User: The target is prephenate dehydratase from an unclassified Prevotella, and the binder is an antibody Fv. Residues are numbered sequentially along each chain.

Target sequence: MCDPWNADSLRDLHQVDKASLVFAVPHEEGQLSQILSIFSFYKINLTKIQSLPIIGREWEYLFYVDVTYNDYIRYRQSIDAVRPLTKALKILGEYVAKN
Starting heavy and light chains: VH: QVQLQQSGAELVRPGASVTLSCKASGYPLLNWVIHWVKQTPVHGLEWIGTILPVLGDTAYNQKFKGKAILTAGKSSSTAYMELRSLTSEDSAVYYCTGVFLDDEYWGQGTLVTVSA VL: DVVMTQTPLSLPVSLGDQASISCRSSQSLVLGDGTNLLHWYLQKPGQSPNLLIYKASNRASGVPDRFSGSGSGTDFTLKISRVEAEDLGVYFCSQDFTSEDTFGGGTKLEIK

Folding the sequences together gives this model.
């Protein structure tokens, strides 16, 4: 259950609408598709996804993902929802996108 | 074969409740996002709500809060929608539709008729 | 709620004609990166809706290239370059820009 105080109490004065993420995922059937379903549910538009195998961990991949969104609160909810399915999820940056 | 298969038509009385089902095949329900849509001649297509089976999270159109309850059975690979306190306004065709790997699939629809 | 207004409500055409359907939203549907969250569906008689065009201009898998979408912001157009008998049905636009998805009222494509 999302914390409604987190949803309302940290309104972003910069109105960011883009983010860059990195996370590791075990190379298991269906794991990436579940992560994509979470982003879809929260109305998060993926604009870039790049995968790299992790040296020494042949069953894990590192994903670099760019997203755009129109609701910062929903975007942060999506991060909270995705994090348990990943290892070492990091937000590399949050930005205002230029068209 | 990837598809969404809906339960059969329902004829129900006012005041009752009904539960409609939407079975996902080809891939486990956990890989889907499932939306429910109502269709009537008067109002056209209306989004009812969305369920994310992997987490059990739901989002509802404000108009349908309290009317519709979305759940999912992970082991049965089936999404469910309960419609409560039925009235003639609830007579409609109800669709489930889902996104899997950026492709969109629609069930065949379930006709619900509410008649005294 | 975002209101989606389609015109015309009914569009009679002859086979082989071009058809054009308009959808206007009550607010902009464009993300900061230029992506428009506007989609088009066709519901053929006796069938469920099927996605035709997503994000204003991208054809869904299996959709013939005679279908094209254009527009940005609040004004969107679906064009059929050469209408065929199997194109008969009701066309809907939709938006998923806001937390509550909404649909246009539909445009019935009729063969004269």

No binding was measured; structures and effects alike are output from a structure prediction model.

Take light G34Y first, with the starting design as the baseline. Gly34 is in CDR-L1 and only grazes the target's Asn99. What does a tyrosine do there?

Advisor: The replacement is predicted to leave binding about unchanged, so the baseline stays. Tyr34 rests against the target's Lys98, a contact glycine lacks. Meanwhile, heavy Val33 loses its packing on Phe41 and heavy Leu55 loses Ala81. The new contact may simply be offset by those losses.

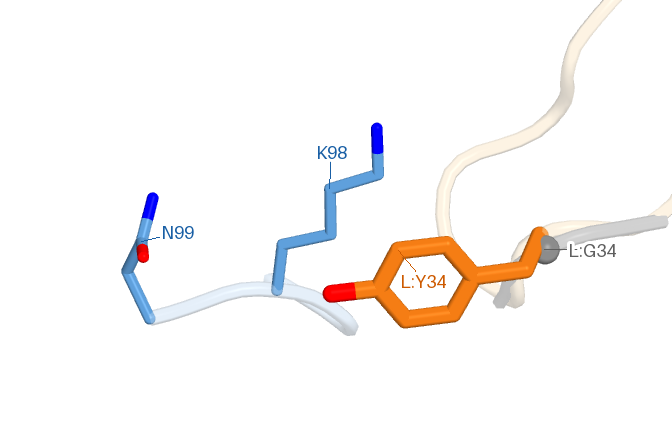
Light G34Y beside the target's Lys98 and Asn99, with the old side chain in gray, the new one in orange and the target in blue. Only one of the repeated predictions is pictured each time, with dashes for its possible hydrogen bonds; some don't hold up in repeat predictions, and the text doesn't count them.

User: Now light S99Y, on the same baseline. Ser99 is in CDR-L3 and has only a marginal contact with the target's Arg74. Does a large aromatic ring help?

Advisor: Predicted affinity stays about level, and the baseline is kept. Tyr99 does pack against Arg74, so the contact grows without a visible benefit. Perhaps Arg74 lies too far toward the edge of the interface for this to matter much.

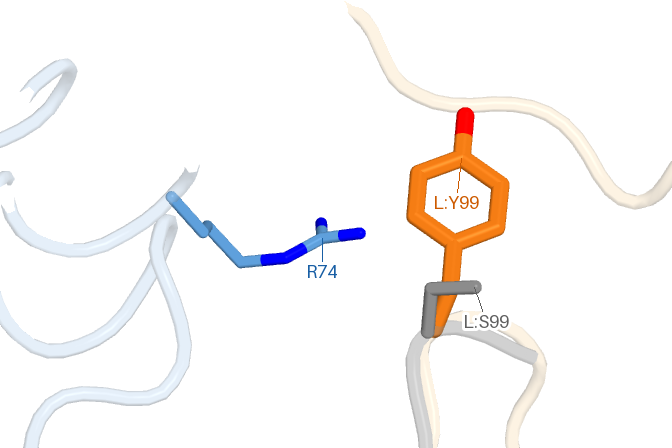
Light S99Y next to the target's Arg74.

User: What about light K55R? Lys55, in CDR-L2, hydrogen-bonds to the target's Asn45, and arginine keeps the positive charge.

Advisor: This mutant is predicted to weaken binding, so Lys55 remains. Arg55 still hydrogen-bonds to Asn45. The listed loss is elsewhere: heavy Asn31 no longer hydrogen-bonds to the target's Ser33. The contacts don't settle why the result is worse, though arginine's larger head group may fit less easily.

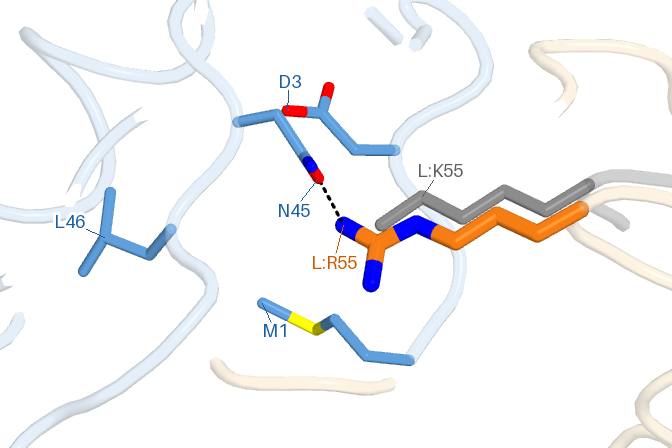
Light K55R near the target's Asn45, with Met1, Asp3 and Leu46 also drawn.

User: Back to light Gly34, which just brushes Asn99. Suppose the mutant is G34L, greasy rather than aromatic.

Advisor: Binding is again predicted to be about the same, and the baseline doesn't change. Leu34 packs on Asn99, while heavy Asn31 loses its hydrogen bond to Ser33. A likely reason for the lack of gain is that a nonpolar side chain has little to offer a polar asparagine. Notice that the lost Ser33 bond also appeared with K55R, where the outcome was worse, so that loss alone is a poor guide.

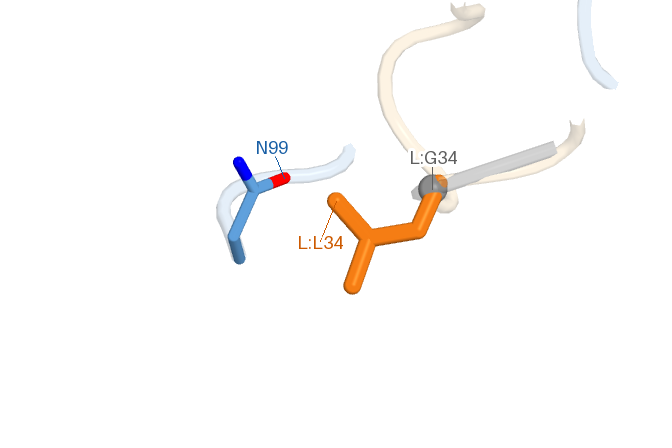
Light G34L against the target's Asn99.

User: Consider light L31F + light D33T, both in CDR-L1. Leu31 packs on the target's Asn45 and Asn70; Asp33 packs on Thr68 and hydrogen-bonds to it.

Advisor: The pair is computed to be unfavorable, and neither replacement is carried forward. Phe31 spreads over Asn45, Thr68, Tyr69 and Asn70, whereas Thr33 gives up Thr68 and packs on Ala97 instead. Heavy Val33 also loses Phe41. Losing the polar partnership with Thr68 could contribute, but the two changes came together and can't be separated here.

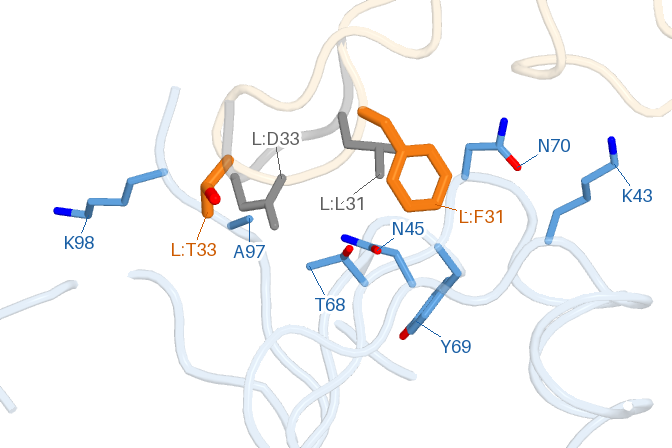
Light L31F + D33T among the target's Asn45, Thr68, Tyr69, Asn70 and Ala97, with Lys43 and Lys98 nearby.

User: Then try position 31 alone: light L31Y, replacing the leucine that packs on Asn45 and Asn70.

Advisor: Predicted affinity decreases, and the baseline keeps Leu31. Tyr31 gains contacts on paper: its side chain hydrogen-bonds to the backbone of the target's Lys43, and it packs on Asn45, Tyr69 and Asn70. Heavy Leu55 loses Ala81, but the same loss accompanied the neutral G34Y. The likelier inference is that a bulky ring is poorly accommodated at position 31, which would also suit the result with phenylalanine.

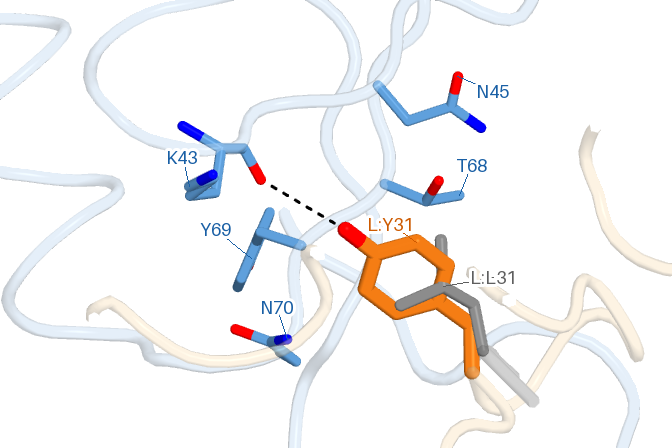
Light L31Y near the target's Lys43, Asn45, Tyr69 and Asn70, with Thr68 also drawn.

User: Next is heavy V99T + light G34L. Heavy Val99, in CDR-H3, makes no steady contact with the target, and light Gly34 only skims Asn99.

Advisor: The double mutant is predicted to bind about as well as the baseline, which therefore stands. Thr99 comes just within reach of the target's Ser40, and Leu34 packs on Asn99 as it did alone. Since G34L alone was also neutral, the threonine shows no clear effect of its own. Its contact is probably too slight to count.

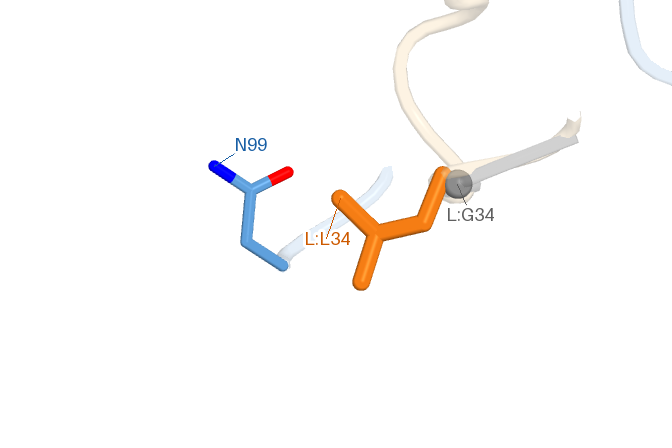
Light G34L, from the pair with heavy V99T, beside the target's Asn99.

User: Now heavy L52W + light G34T. Heavy Leu52, in CDR-H2, packs on the target's Ser37, Ile38 and Phe41, along a helical face. Light Gly34 has its usual faint contact with Asn99.

Advisor: This combination is predicted to weaken binding by a large margin, so the baseline is unchanged. The model doesn't settle on a reliable position for either new side chain, so no new contacts can be described. Tryptophan may be too large for the space leucine fills. Tyrosine and leucine at light 34 were both neutral, which points suspicion at Trp52, but G34T was never tested alone.

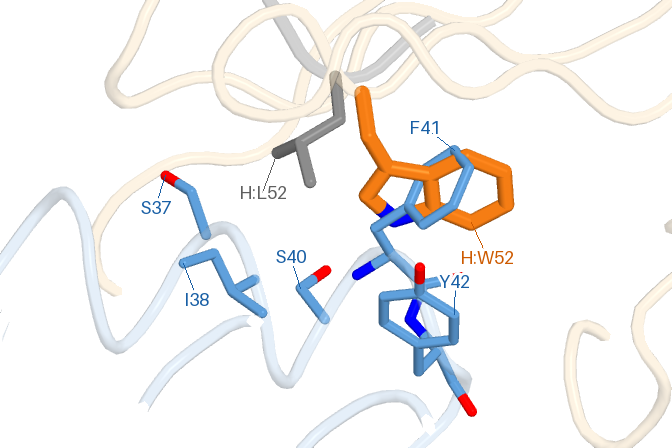
Heavy L52W laid onto the earlier design's pose, near the target's Ser37, Ile38 and Phe41, with Ser40 and Tyr42 also drawn.

User: Take heavy W32L + light D33G. Heavy Trp32, in CDR-H1, barely meets the target's Ser37. Light Asp33 packs on and hydrogen-bonds to Thr68.

Advisor: The pair is predicted to strengthen binding, and both replacements enter the new baseline. Leu32 still hardly touches Ser37. Gly33 drops Thr68, but its backbone hydrogen-bonds to Asn99. In CDR-H3, heavy Phe100 now packs on Ser33 and Leu36, and heavy Leu101 on Leu36. Heavy Asn31 loses its bond to Ser33, and heavy Leu55 loses Ala81. One possible reason is that the smaller Leu32 leaves CDR-H3 more room to settle on the helix, though this test can't divide the credit.

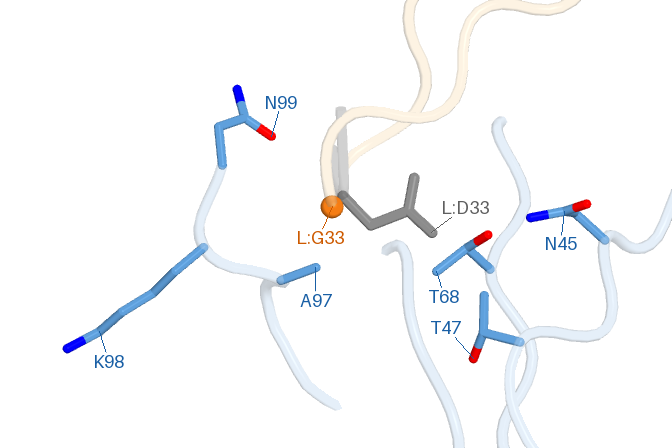
Light D33G, from the pair with heavy W32L, near the target's Thr68 and Asn99, with Asn45, Thr47, Ala97 and Lys98 also drawn.

User: On that new baseline, light G33D restores the aspartate while heavy Leu32 stays. Gly33 currently offers its backbone hydrogen bond to Asn99. What changes?

Advisor: Very little: the predicted affinity is about the same, and Gly33 is retained. Asp33 recovers its packing and hydrogen bond to Thr68 but gives up the bond to Asn99, and light Leu31 loses Thr68 and Tyr69. One set of polar contacts seems to stand in for the other. This hints that heavy W32L mattered more in the previous pair, without proving it.

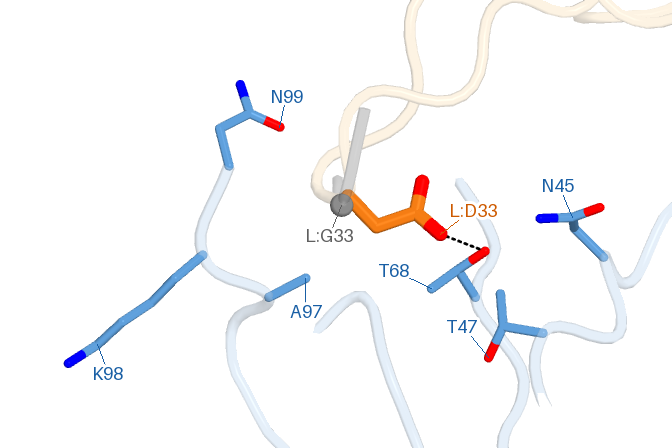
Light G33D near the target's Thr68 and Asn99, with Asn45, Thr47, Ala97 and Lys98 also drawn.

User: Light Ser99 again, this time as S99D. In the current baseline, the serine lightly touches the target's Lys43. Is a negative charge useful?

Advisor: It is computed to be neutral, and Ser99 stays in the baseline. Asp99 forms a salt bridge with the target's Arg74, yet it also sits close to Asp71, which carries the same charge. Attraction to one and repulsion from the other may roughly cancel.

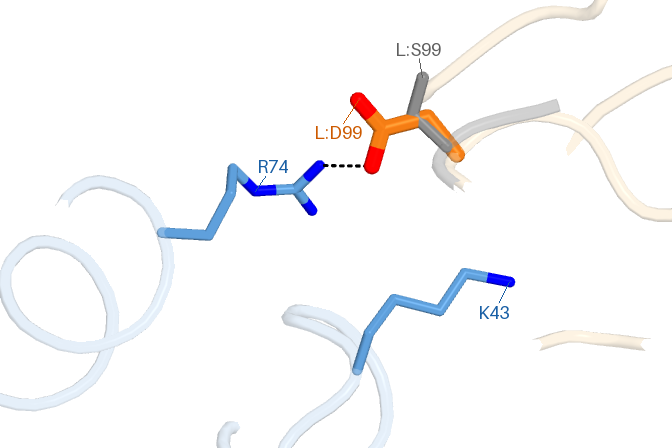
Light S99D near the target's Lys43 and Arg74.

User: How about heavy F100Y + light F97L, one in each CDR3? Heavy Phe100 packs on Ser33 and Leu36. Light Phe97 packs on Asn70 and hydrogen-bonds to it through its backbone.

Advisor: Predicted affinity decreases, so both phenylalanines remain. Tyr100 loses Leu36 and keeps only a glancing contact with Ser33. Leu97 still packs on Asn70 but without the backbone hydrogen bond, and heavy Val54 loses Ile38. Weaker contact with the target at both positions is a plausible cause, but the shares of the two replacements remain unknown.

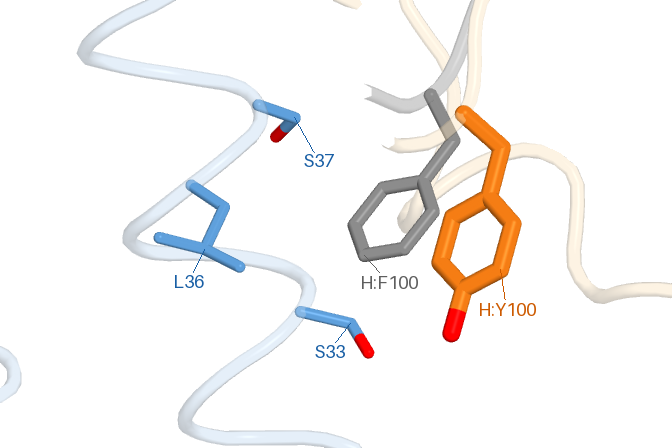
Heavy F100Y, from the pair with light F97L, near the target's Ser33, Leu36 and Ser37.

User: Light L37K is a different sort of change. Leu37 is in CDR-L1 but has no steady contact with the target. Can a charge there matter?

Advisor: It is predicted to strengthen binding, and Lys37 joins the baseline. The lysine makes no steady target contact either. The one listed gain is nearby, where light Thr35 now packs on Asn45. An indirect effect on the loop is possible, but the contacts don't really explain the improvement.

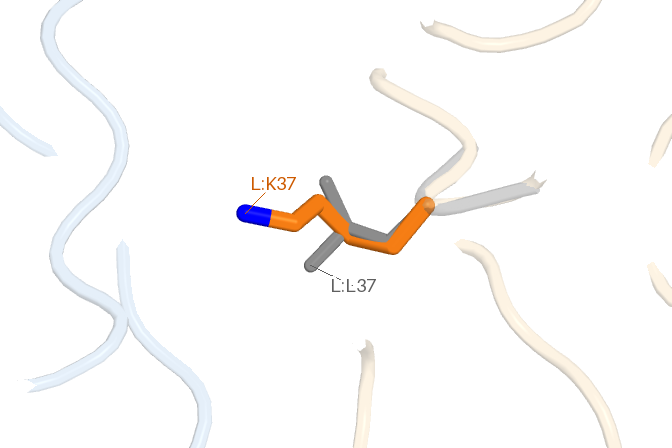
Light L37K, with no target residue close enough to be drawn.

User: With Lys37 in place, consider heavy L55V + heavy V99R. Leu55, in CDR-H2, packs on the target's Ile38; Val99, in CDR-H3, has no steady partner.

Advisor: The double mutant is computed to be unfavorable and is not carried forward. Val55 still packs on Ile38, and Arg99 finds no steady target contact. Valine is smaller than leucine and may cover Ile38 less fully, but the arginine could equally be responsible.

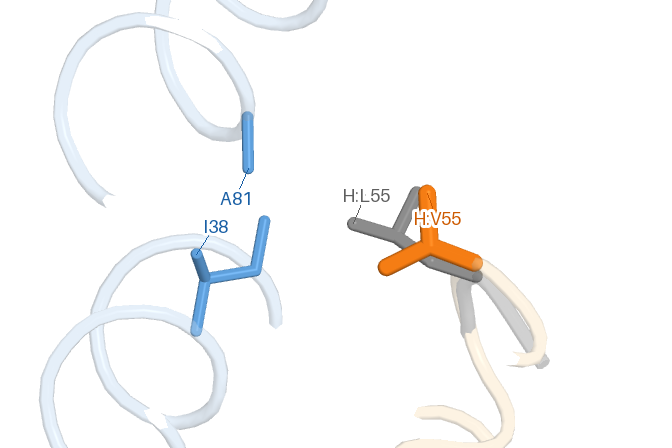
Heavy L55V, from the pair with heavy V99R, near the target's Ile38 and Ala81.

User: And light G33I + light D96G? Gly33 hydrogen-bonds through its backbone to Asn99, while Asp96, in CDR-L3, lightly touches the target's Lys43.

Advisor: Binding is predicted to be far weaker, so the baseline holds. Ile33 packs on Ala97 and loses the bond to Asn99. Gly96 gains a backbone hydrogen bond to Lys43, though it removes a negative charge near that lysine. A bulky, nonpolar side chain at position 33 may be a poor match for these polar surroundings, but the blame can't be assigned to either change alone.

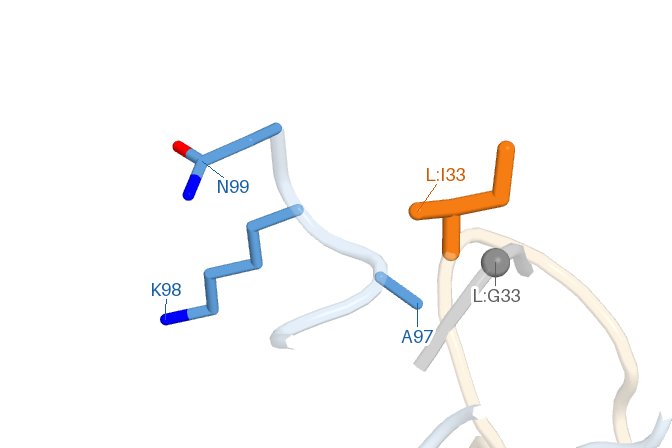
Light G33I, from the pair with light D96G, near the target's Ala97, Lys98 and Asn99.

User: Consider heavy I51S + heavy L52A, both in CDR-H2. Ile51 just reaches the target's Phe41, and Leu52 packs on Ser37, Ile38 and Phe41.

Advisor: Despite the trimming, binding is predicted to be about unchanged, and the baseline is kept. Ser51 still only grazes Phe41, and Ala52 retains Phe41 alone. Heavy Leu55 gains Phe41 and Ala81, while heavy Asp57 loses its hydrogen bond to Tyr42 and light Gly33 loses Asn99. The extra contacts from Leu55 may compensate for the losses.

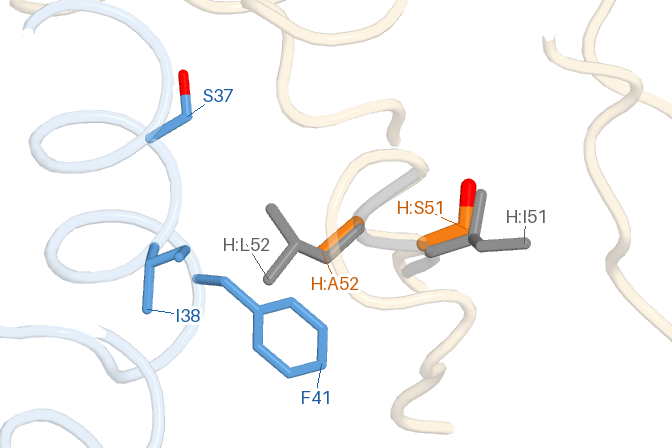
Heavy I51S + L52A near the target's Ser37, Ile38 and Phe41.

User: Which design is the overall best, and what does it carry?

Advisor: It is the L37K mutant, which combines heavy W32L, light D33G and light L37K. Its predicted affinity is far higher than the starting design's, and its modelled interface is well defined.

Final heavy and light chains: VH: QVQLQQSGAELVRPGASVTLSCKASGYPLLNLVIHWVKQTPVHGLEWIGTILPVLGDTAYNQKFKGKAILTAGKSSSTAYMELRSLTSEDSAVYYCTGVFLDDEYWGQGTLVTVSA VL: DVVMTQTPLSLPVSLGDQASISCRSSQSLVLGGGTNKLHWYLQKPGQSPNLLIYKASNRASGVPDRFSGSGSGTDFTLKISRVEAEDLGVYFCSQDFTSEDTFGGGTKLEIK

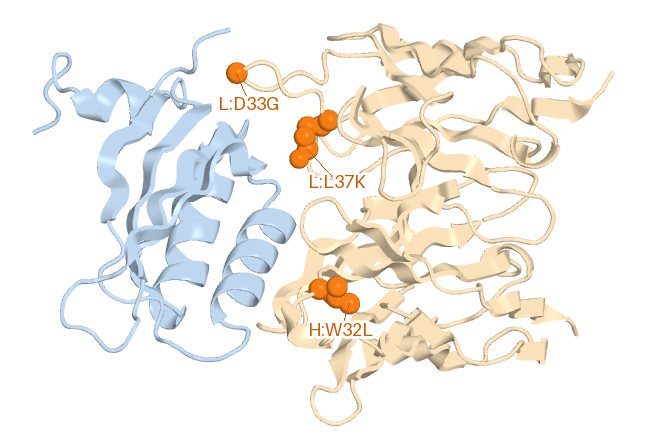
The whole final complex, with the target in pale blue, the binder in pale orange and the side chains that differ from the start as orange spheres.

User: So what does this target want from a binder?

Advisor: The predictions favor a nonpolar heavy chain surface against the target's helices. Val33, Thr50, Leu52, Val54 and Leu55 cover Ser37, Ile38 and Phe41, while Phe100 and Leu101 reach Leu36. Medium-sized side chains suit CDR-H2: avoid tryptophan at 52, with the caution that it was tested only in a pair. Alanine there is tolerated alongside I51S. Keep Leu55 and Phe100, although the evidence for each also comes from pairs. Asp57 adds a hydrogen bond to Tyr42.

The light chain meets a more polar area. Lys55 and Thr35 hydrogen-bond to Asn45, Asp101 pairs with the positive Lys43, and Phe97 serves Asn70. Arginine is a predicted step down at 55, even with its charge and hydrogen bond intact. At 31, keep leucine: tyrosine alone is unfavorable, and phenylalanine is too when paired with D33T. At 33, glycine and aspartate are about equal, while the mutants carrying threonine or isoleucine fare worse, each with a second change.

Extra contacts are not a goal in themselves. Larger side chains at light 34 and 99 touch more of the target without predicted gain, whereas light L37K helps without touching it at all.